# Designing a minibinder for a nucleotidyltransferase family protein

Our target is a nucleotidyltransferase family protein from Parerythrobacter jejuensis.

Target sequence: MMSPDLIASLVMVTRVMGEMQDEWWIIGSAAVALHGADPGPVADIDILLSERDASQLFPQLGIPIAPGGAHHQFASTVFGIWNDPPISVEFMAGLRVMRDSRMQDLQLHTRTPVTAGTVLVYVPTRPELEGMLRLFDRPKDAARLGALRLLD

Starting binder sequence: HMSHKEQLRYYRREIKRRLRAVEREIRKFPAVERAQIVVFDRLKDQILAEDGANWDDDLYEDVLQLIFDLAYEEAKRLLQ

In silico complex, binder last:
């Protein structure tokens, strides 16, 4: 289920995200855990947000406004890591994913609220999260997809 | 029993060898990034098919990133 460190980290996330103007999502393994599945270890909390919200948030957290590094699968117009919480948080804006030998924009269209301890966070709906895991297509994403399917 | 570091050294050598074998093909691309992506996809598919079933998640990520980075450097050397 969700660890105390994850819950404490999510409380800190909601504190800093309260003034964001656009929708945001927790994605990756933390989103799988928030849906009630077991994703294995949650090593970081991945958050997708708008570029304008990242531009507002990062200075408040002391994070440089810069693109993500060169990566074989993911590119982000703005990327930053916030290490203050017990579990590190990775913020991504303008996320693109390698597919069919091209970097293609990732846009989420649905989200569902989830209560984590005393706070409310947002994840993609389960069908959209499953679609993301299929798109990412790493061995760990297949395991995460399997974990979600066990909820049925 | 090879350590994670020893495995990456092996793959660095192996990837470089395969990149040298396709230099003629790389030179035909109009741009570094196009060559990088095409060569990355090809070498990724080859090496995953040969060895990928035995990798943990960390090695999977690191080998793919190594292919991507070395493909860029070779394409840059040949096209610029």

Every structure and outcome here is a computational prediction, assessed at the binding interface rather than measured.

## Helix 2 and the target's Ser101

We begin by swapping the binder's Asp41 to His, and the predicted verdict is sharply reduced binding. Asp41, in helix 2, forms a hydrogen bond with the target's Ser101. Histidine rests against the target's Met98 and Ser101 but loses that bond. A short carboxylate is a good partner for a serine hydroxyl, and plain contact seems a poor substitute. We keep the starting design.

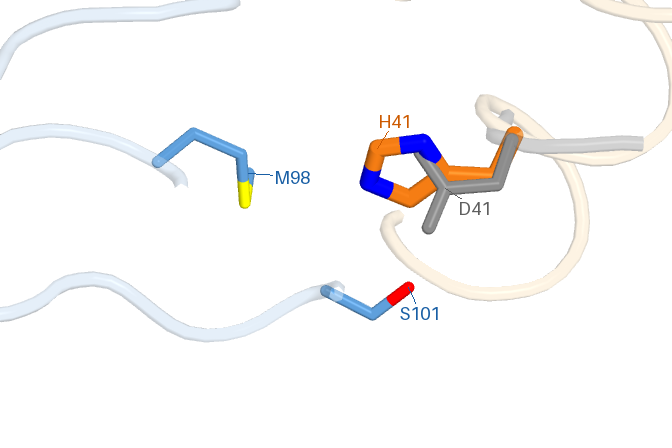
Asp41 to His beside Met98 and Ser101, with the old side chain in gray, the new one in orange and the target's residues in blue. Here and below, any dashes link polar atoms that lie close in one sampled model; some don't hold up in repeat predictions, and the text doesn't count them.

Round two combines Arg34 to Ala, Asp41 to Asn and Phe68 to Tyr. Benchmarked against the starting design, this variant ranks lower for predicted binding. The binder settles into a different pose. Position 34 loses its faint touch on the target's Ser101, and Asn41 bonds to the backbone of the target's Ala142 instead of to Ser101. Tyr68, in helix 3, leaves the target's His71 and His72 to bond with Asp137 and lie against Asp137, Arg138, Pro139 and Ala142. We cannot say which swap drives the move.

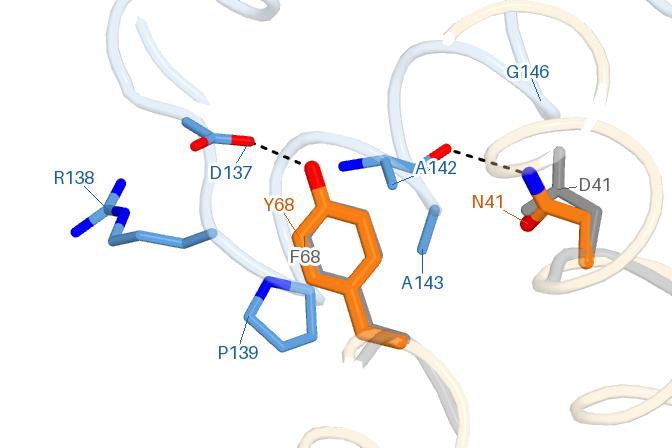
Phe68 to Tyr and Asp41 to Asn, with the old binder laid onto the new pose near the target's Asp137, Arg138, Pro139 and Ala142.

## Helix 3 and the target's histidine loop

Next comes Leu64 to Glu, and the computed effect is strongly unfavorable for binding. The binder's leucine sits against the target's His72, and with glutamate no reliable pose emerges. A likely reason is that this spot suits a nonpolar group, whereas a carboxylate is costly to remove from water.

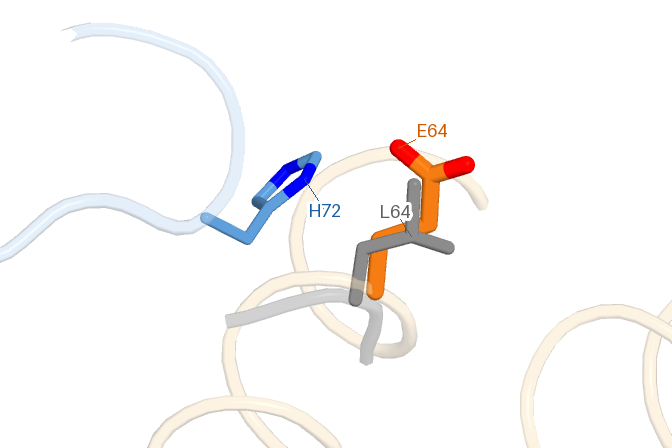
Leu64 to Glu beside the target's His72.

Gln65 to Ala, compared with the best design so far, is predicted to reduce affinity greatly. The binder's glutamine hydrogen-bonds to the backbone of the target's Ala70 and His72 while leaning on His71 and His72. Alanine has neither the reach nor the amide for this, and the binder's placement becomes uncertain. That suggests Gln65 anchors helix 3 to this loop.

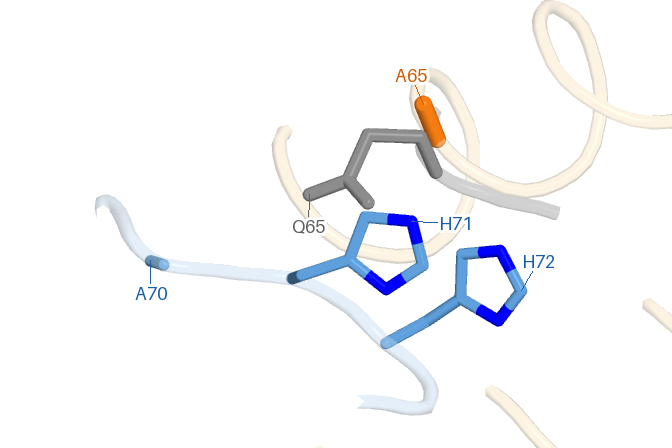
Gln65 to Ala beside the target's Ala70, His71 and His72.

In round five, Glu61 to Met, Leu64 to Ile and Phe68 to Leu together severely compromise predicted affinity. The original residues all face the target's histidines: Glu61 bonds to His71 and His72, Leu64 touches His72, and Phe68 lies against both. The variant has no convincing pose. It gives up a hydrogen-bonding group and an aromatic ring at once, so we cannot separate their costs.

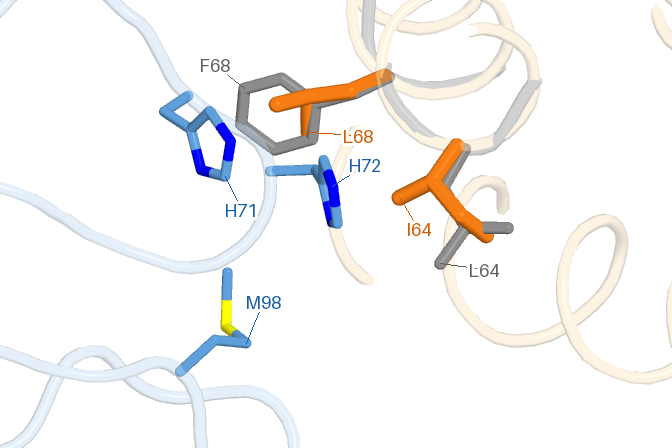
Phe68 to Leu and Leu64 to Ile, with the variant laid onto the earlier pose near the target's His71, His72 and Met98.

## The flanks at Pro139 and Met98

Now we take Ile37 to Arg, Asp57 to Trp and Leu64 to Gln. The predicted verdict is much weaker binding. Before the swaps, the binder's Ile37 rests on the target's Met98 and Ser101, Asp57 grazes Pro139 and Lys140, and Leu64 meets His72. Afterward, no pose can be trusted. Polar groups at two nonpolar contacts may be responsible, though the bulky tryptophan could also contribute.

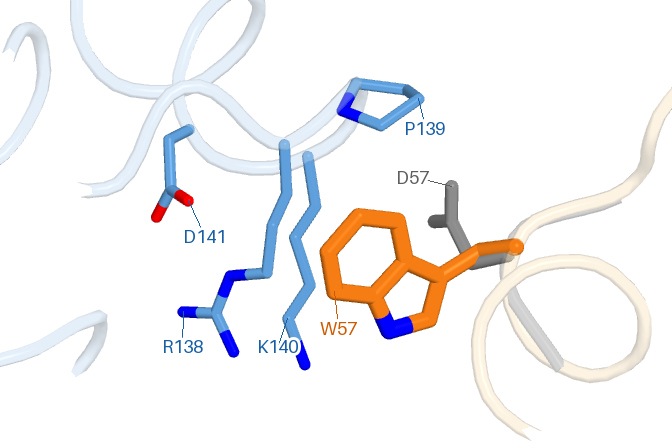
Asp57 to Trp, with the variant laid onto the earlier pose near the target's Arg138, Pro139, Lys140 and Asp141.

Round seven tries Asp57 to Ser alone, and it ranks below the best design so far for predicted binding. Both side chains, in helix 3, only brush the target's Pro139 and Lys140, so the contacts do not explain the drop. Perhaps the negative charge helps at a distance, with the target's Lys140 nearby.

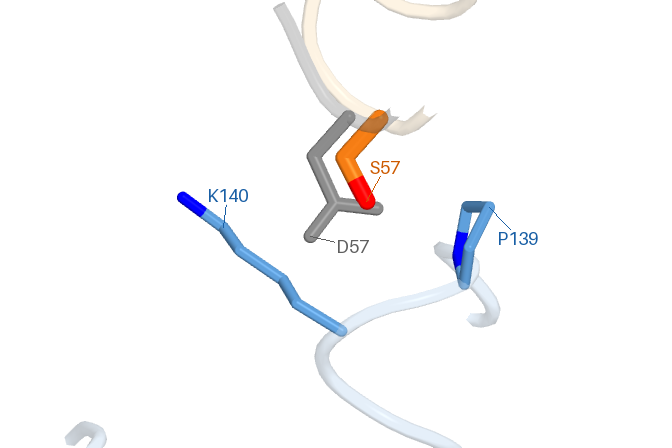
Asp57 to Ser beside the target's Pro139 and Lys140.

For Tyr60 to Gln, the modelled effect on binding is unfavorable. The binder's tyrosine lies against the target's Arg138 and Pro139, while glutamine makes no lasting contact. The binder's Asp57 moves onto Pro139, apparently without making up the difference. Aromatic faces pair well with proline rings and arginine side chains, which may be what this patch favors. We still hold the starting design.

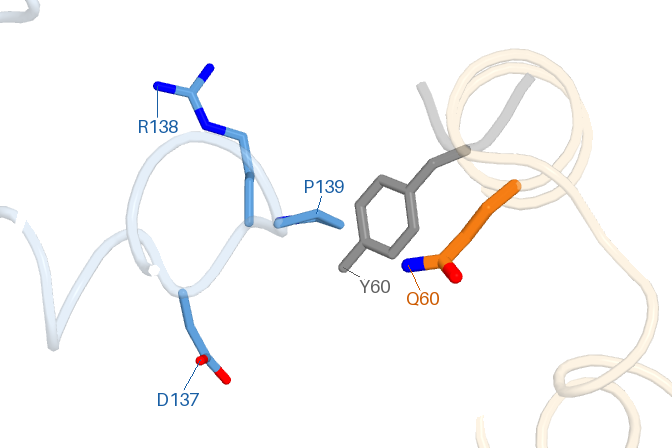
Tyr60 to Gln beside the target's Asp137, Arg138 and Pro139.

Back on helix 2, Ile37 to Tyr is predicted to enhance affinity over the best design so far. Tyrosine keeps isoleucine's contacts with the target's Met98 and Ser101 and extends to Met103. The binder's Phe40 also gains contact with Met98. Methionines pack well against aromatic rings, so fuller coverage of this patch is a plausible explanation. We carry Tyr37 forward.

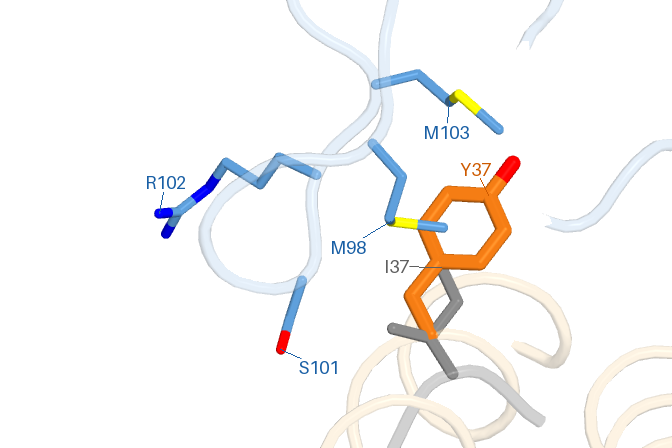
Ile37 to Tyr beside the target's Met98, Ser101, Arg102 and Met103.

## Across both helices

In round ten, Arg34 to Gln, Leu64 to Thr and Gln65 to Asn deeply undercut predicted affinity. In the best design so far, Arg34 bonds to the backbone of the target's Ser101, despite the like charge of Arg102 nearby. The binder's Leu64 and Gln65 hold the histidine loop. All the replacements are shorter, and the variant finds no dependable pose, possibly because both helices lose reach together.

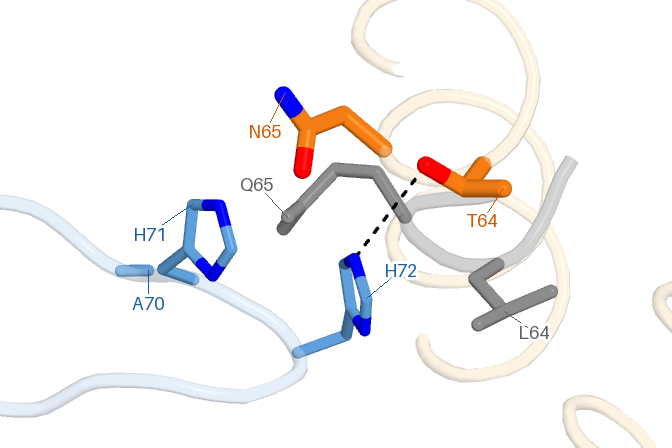
Gln65 to Asn and Leu64 to Thr beside the target's Ala70, His71 and His72.

The verdict on Val38 to Arg, Phe40 to Ser and Phe68 to Leu is a large fall in predicted binding. The binder's Val38 only skims the target's Ser101, but Phe40 spans His72 and Met98, and Phe68 covers His71 and His72. The variant cannot be placed with confidence. Losing both rings may strip too much packing from the histidines, although the added arginine could matter too.

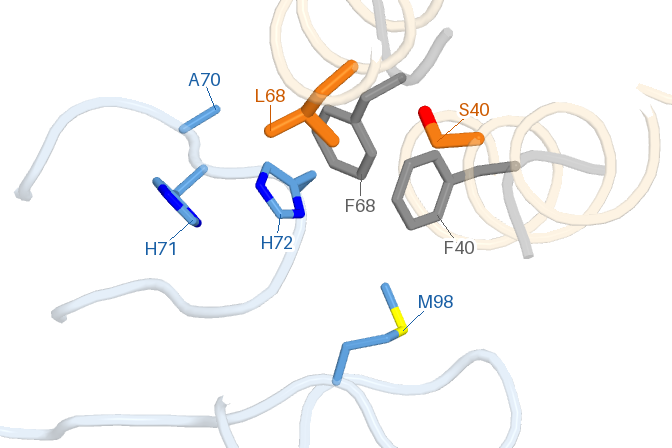
Phe68 to Leu and Phe40 to Ser beside the target's Ala70, His71, His72 and Met98.

Round twelve brings Arg34 to Ile, Tyr37 to Phe and Asp57 to Pro. Against the best design so far, this variant ranks far lower for predicted binding. Isoleucine cannot make arginine's bond to the target's Ser101 backbone, phenylalanine drops the hydroxyl from the ring on the methionine patch, and proline may disturb helix 3 near the target's Pro139. With the pose unresolved, we cannot tell whether that hydroxyl matters.

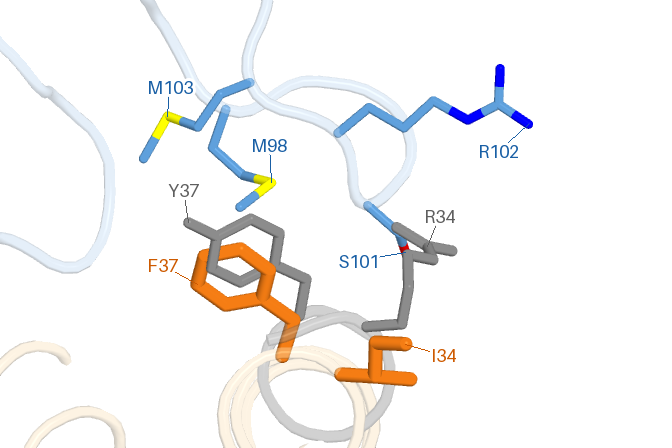
Tyr37 to Phe and Arg34 to Ile beside the target's Met98, Ser101, Arg102 and Met103.

With Val38 to Glu, Phe40 to His and Phe68 to Tyr, the computed effect is unfavorable for binding. The binder's Glu38 sits more firmly on the target's Ser101 than valine does, and Tyr68 touches Ala70 as well as His71 and His72. His40 keeps the target's His72 but lets go of Met98. The added contacts do not yield a net gain, and no single swap can be blamed.

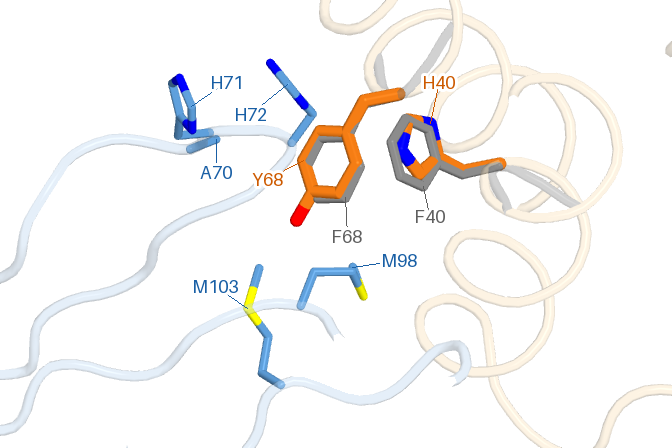
Phe68 to Tyr and Phe40 to His beside the target's Ala70, His71, His72, Met98 and Met103.

Next, Phe40 to Val, Tyr60 to Trp and Leu64 to Ala are together predicted to raise affinity above the best design so far. Val40 has no steady contact with the target, while Ala64 still touches His72. Trp60 keeps the target's Arg138 and Pro139 and now reaches His72 too. The binder's Lys44 joins in, lying against His72 and bonding to both its side chain and its backbone, while Glu61 loses its bond to His71.

The smaller side chains may open room for tryptophan and lysine around His72, but the credit belongs to the combination. All three swaps go forward with Tyr37.

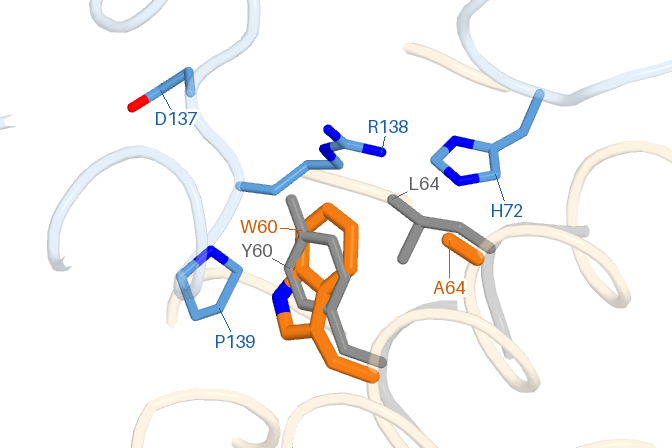
Tyr60 to Trp and Leu64 to Ala beside the target's His72, Asp137, Arg138 and Pro139.

In round fifteen, Tyr37 to Met, Ala64 to Thr and Phe68 to Tyr heavily compromise expected affinity. Methionine removes the ring from the target's Met98 and Met103, and threonine puts a polar branch beside His72. Tyrosine adds a hydroxyl where Phe68 now meets Ala70, His71 and His72. No clear pose remains to help us distinguish these effects.

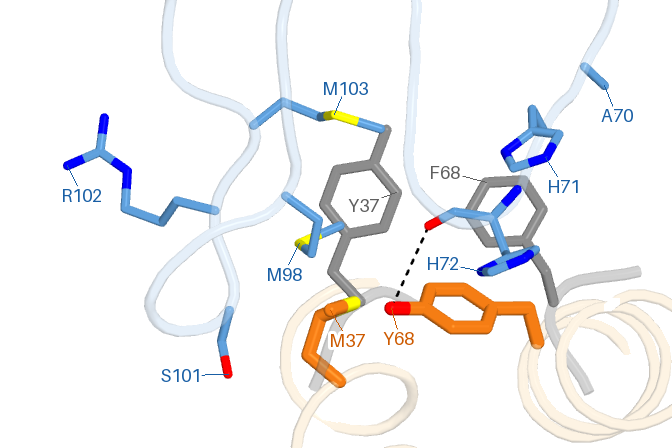
Phe68 to Tyr and Tyr37 to Met beside the target's Ala70, His71, His72, Met98, Ser101 and Met103.

We then try Arg34 to Ser, Asp57 to Arg and Glu61 to Arg, and the predicted verdict is greatly reduced binding. In the best design so far, Arg34 bonds to the target's Ser101 backbone and Asp57 rests on Lys140. Glu61 bonds to His72 and forms a salt bridge with Arg138. Turning both acids positive beside this basic patch probably brings repulsion, though the loss of Arg34 may add to it. The variant has no credible pose.

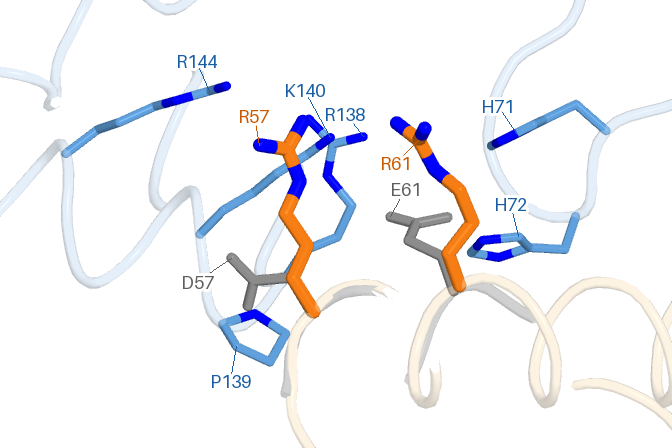
Glu61 to Arg and Asp57 to Arg, with the variant laid onto the earlier pose near the target's His72, Arg138, Pro139 and Lys140.

## Around the target's His72

Benchmarked against the best design so far, Ala64 to Glu ranks much lower for predicted binding. A methyl group against the target's His72 gives way to a carboxylate, and the pose again becomes uncertain. Glutamate has now had this effect in place of both leucine and alanine, strengthening the inference that negative charge is unwelcome here.

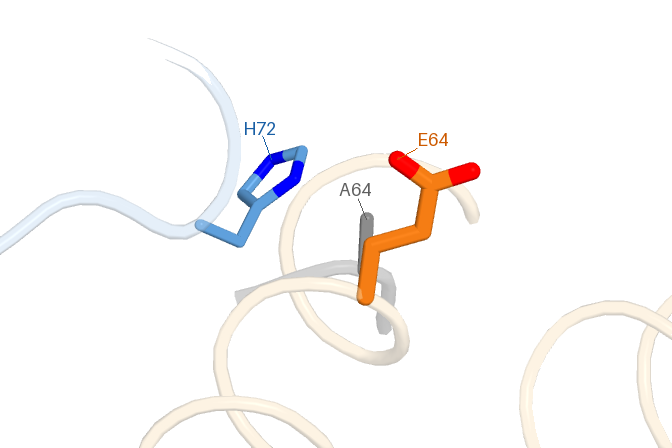
Ala64 to Glu beside the target's His72.

For Gln65 to Asn, the modelled effect is unfavorable for binding. Asparagine keeps the bond to the target's His72 backbone, but loses the one to Ala70 and the packing on the histidines. The binder's Phe68 leaves Ala70 and gains Met103, and Tyr37 picks up Arg102. The amide remains but is one carbon closer to the helix, so length appears to matter along with chemistry.

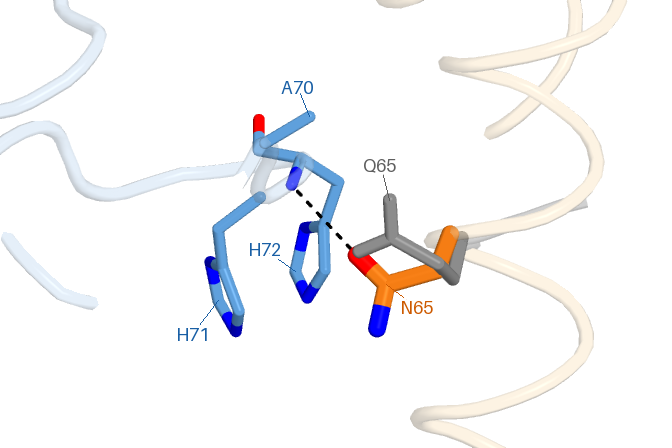
Gln65 to Asn beside the target's Ala70, His71 and His72.

Ala64 to Met, compared with the best design so far, is predicted to reduce affinity. Methionine still touches the target's His72, but the binder's Lys44 no longer packs there. Glu61 regains its bond to His71 and loses its salt bridge with Arg138. Leucine fits here in the earlier designs, so the likely trouble is crowding within the new arrangement around Trp60 and Lys44.

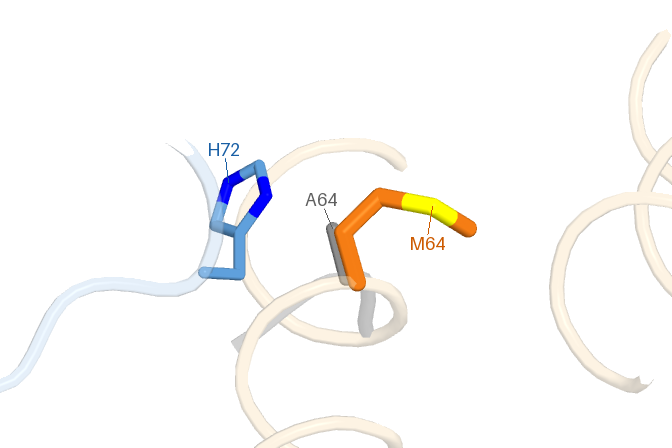
Ala64 to Met beside the target's His72.

## What this target wants from a binder

The best design overall comes from round fourteen and carries Ile37 to Tyr, Phe40 to Val, Tyr60 to Trp and Leu64 to Ala. It ranks above the start for predicted binding, with a confidently modelled interface.

Final binder sequence: HMSHKEQLRYYRREIKRRLRAVEREIRKFPAVERAQYVVVDRLKDQILAEDGANWDDDLWEDVAQLIFDLAYEEAKRLLQ

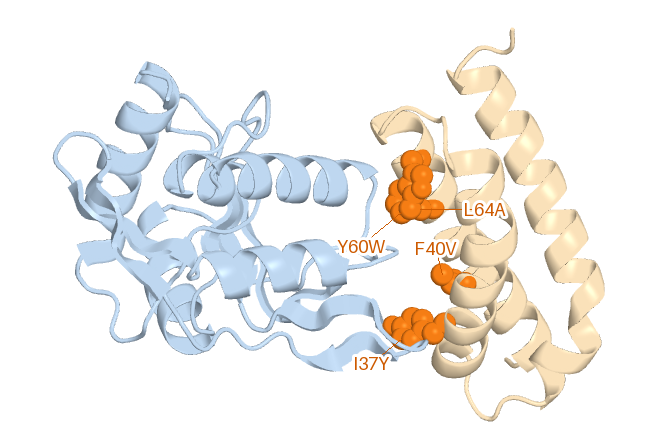
The whole final complex, with the target in pale blue, the binder in pale orange and the side chains that differ from the start as orange spheres.

The predictions favor a binder that surrounds the target's His72. On helix 3, that means a full-length glutamine at 65 to bond with the loop backbone, and a large aromatic at 60 that also covers Arg138 and Pro139. Alongside Trp60 and Val40, position 64 does best small and nonpolar, with the binder's Lys44 reaching His72.

On helix 2, the predictions favor tyrosine at 37 over the target's Met98 and Met103, and aspartate at 41 to bond with Ser101. They also favor keeping the binder's Asp57 and Glu61 near the target's Lys140 and Arg138, Phe68 on the histidine loop, and Arg34 at the Ser101 backbone, though positions 34, 61 and 68 are only ever changed in combinations.

The predictions argue against glutamate at 64, added bulk there beside Trp60, a shorter side chain at 65, and giving up the ring at 60 or the hydrogen bond at 41. More tentatively, they discourage positive charges facing the target's Arg138 and Lys140.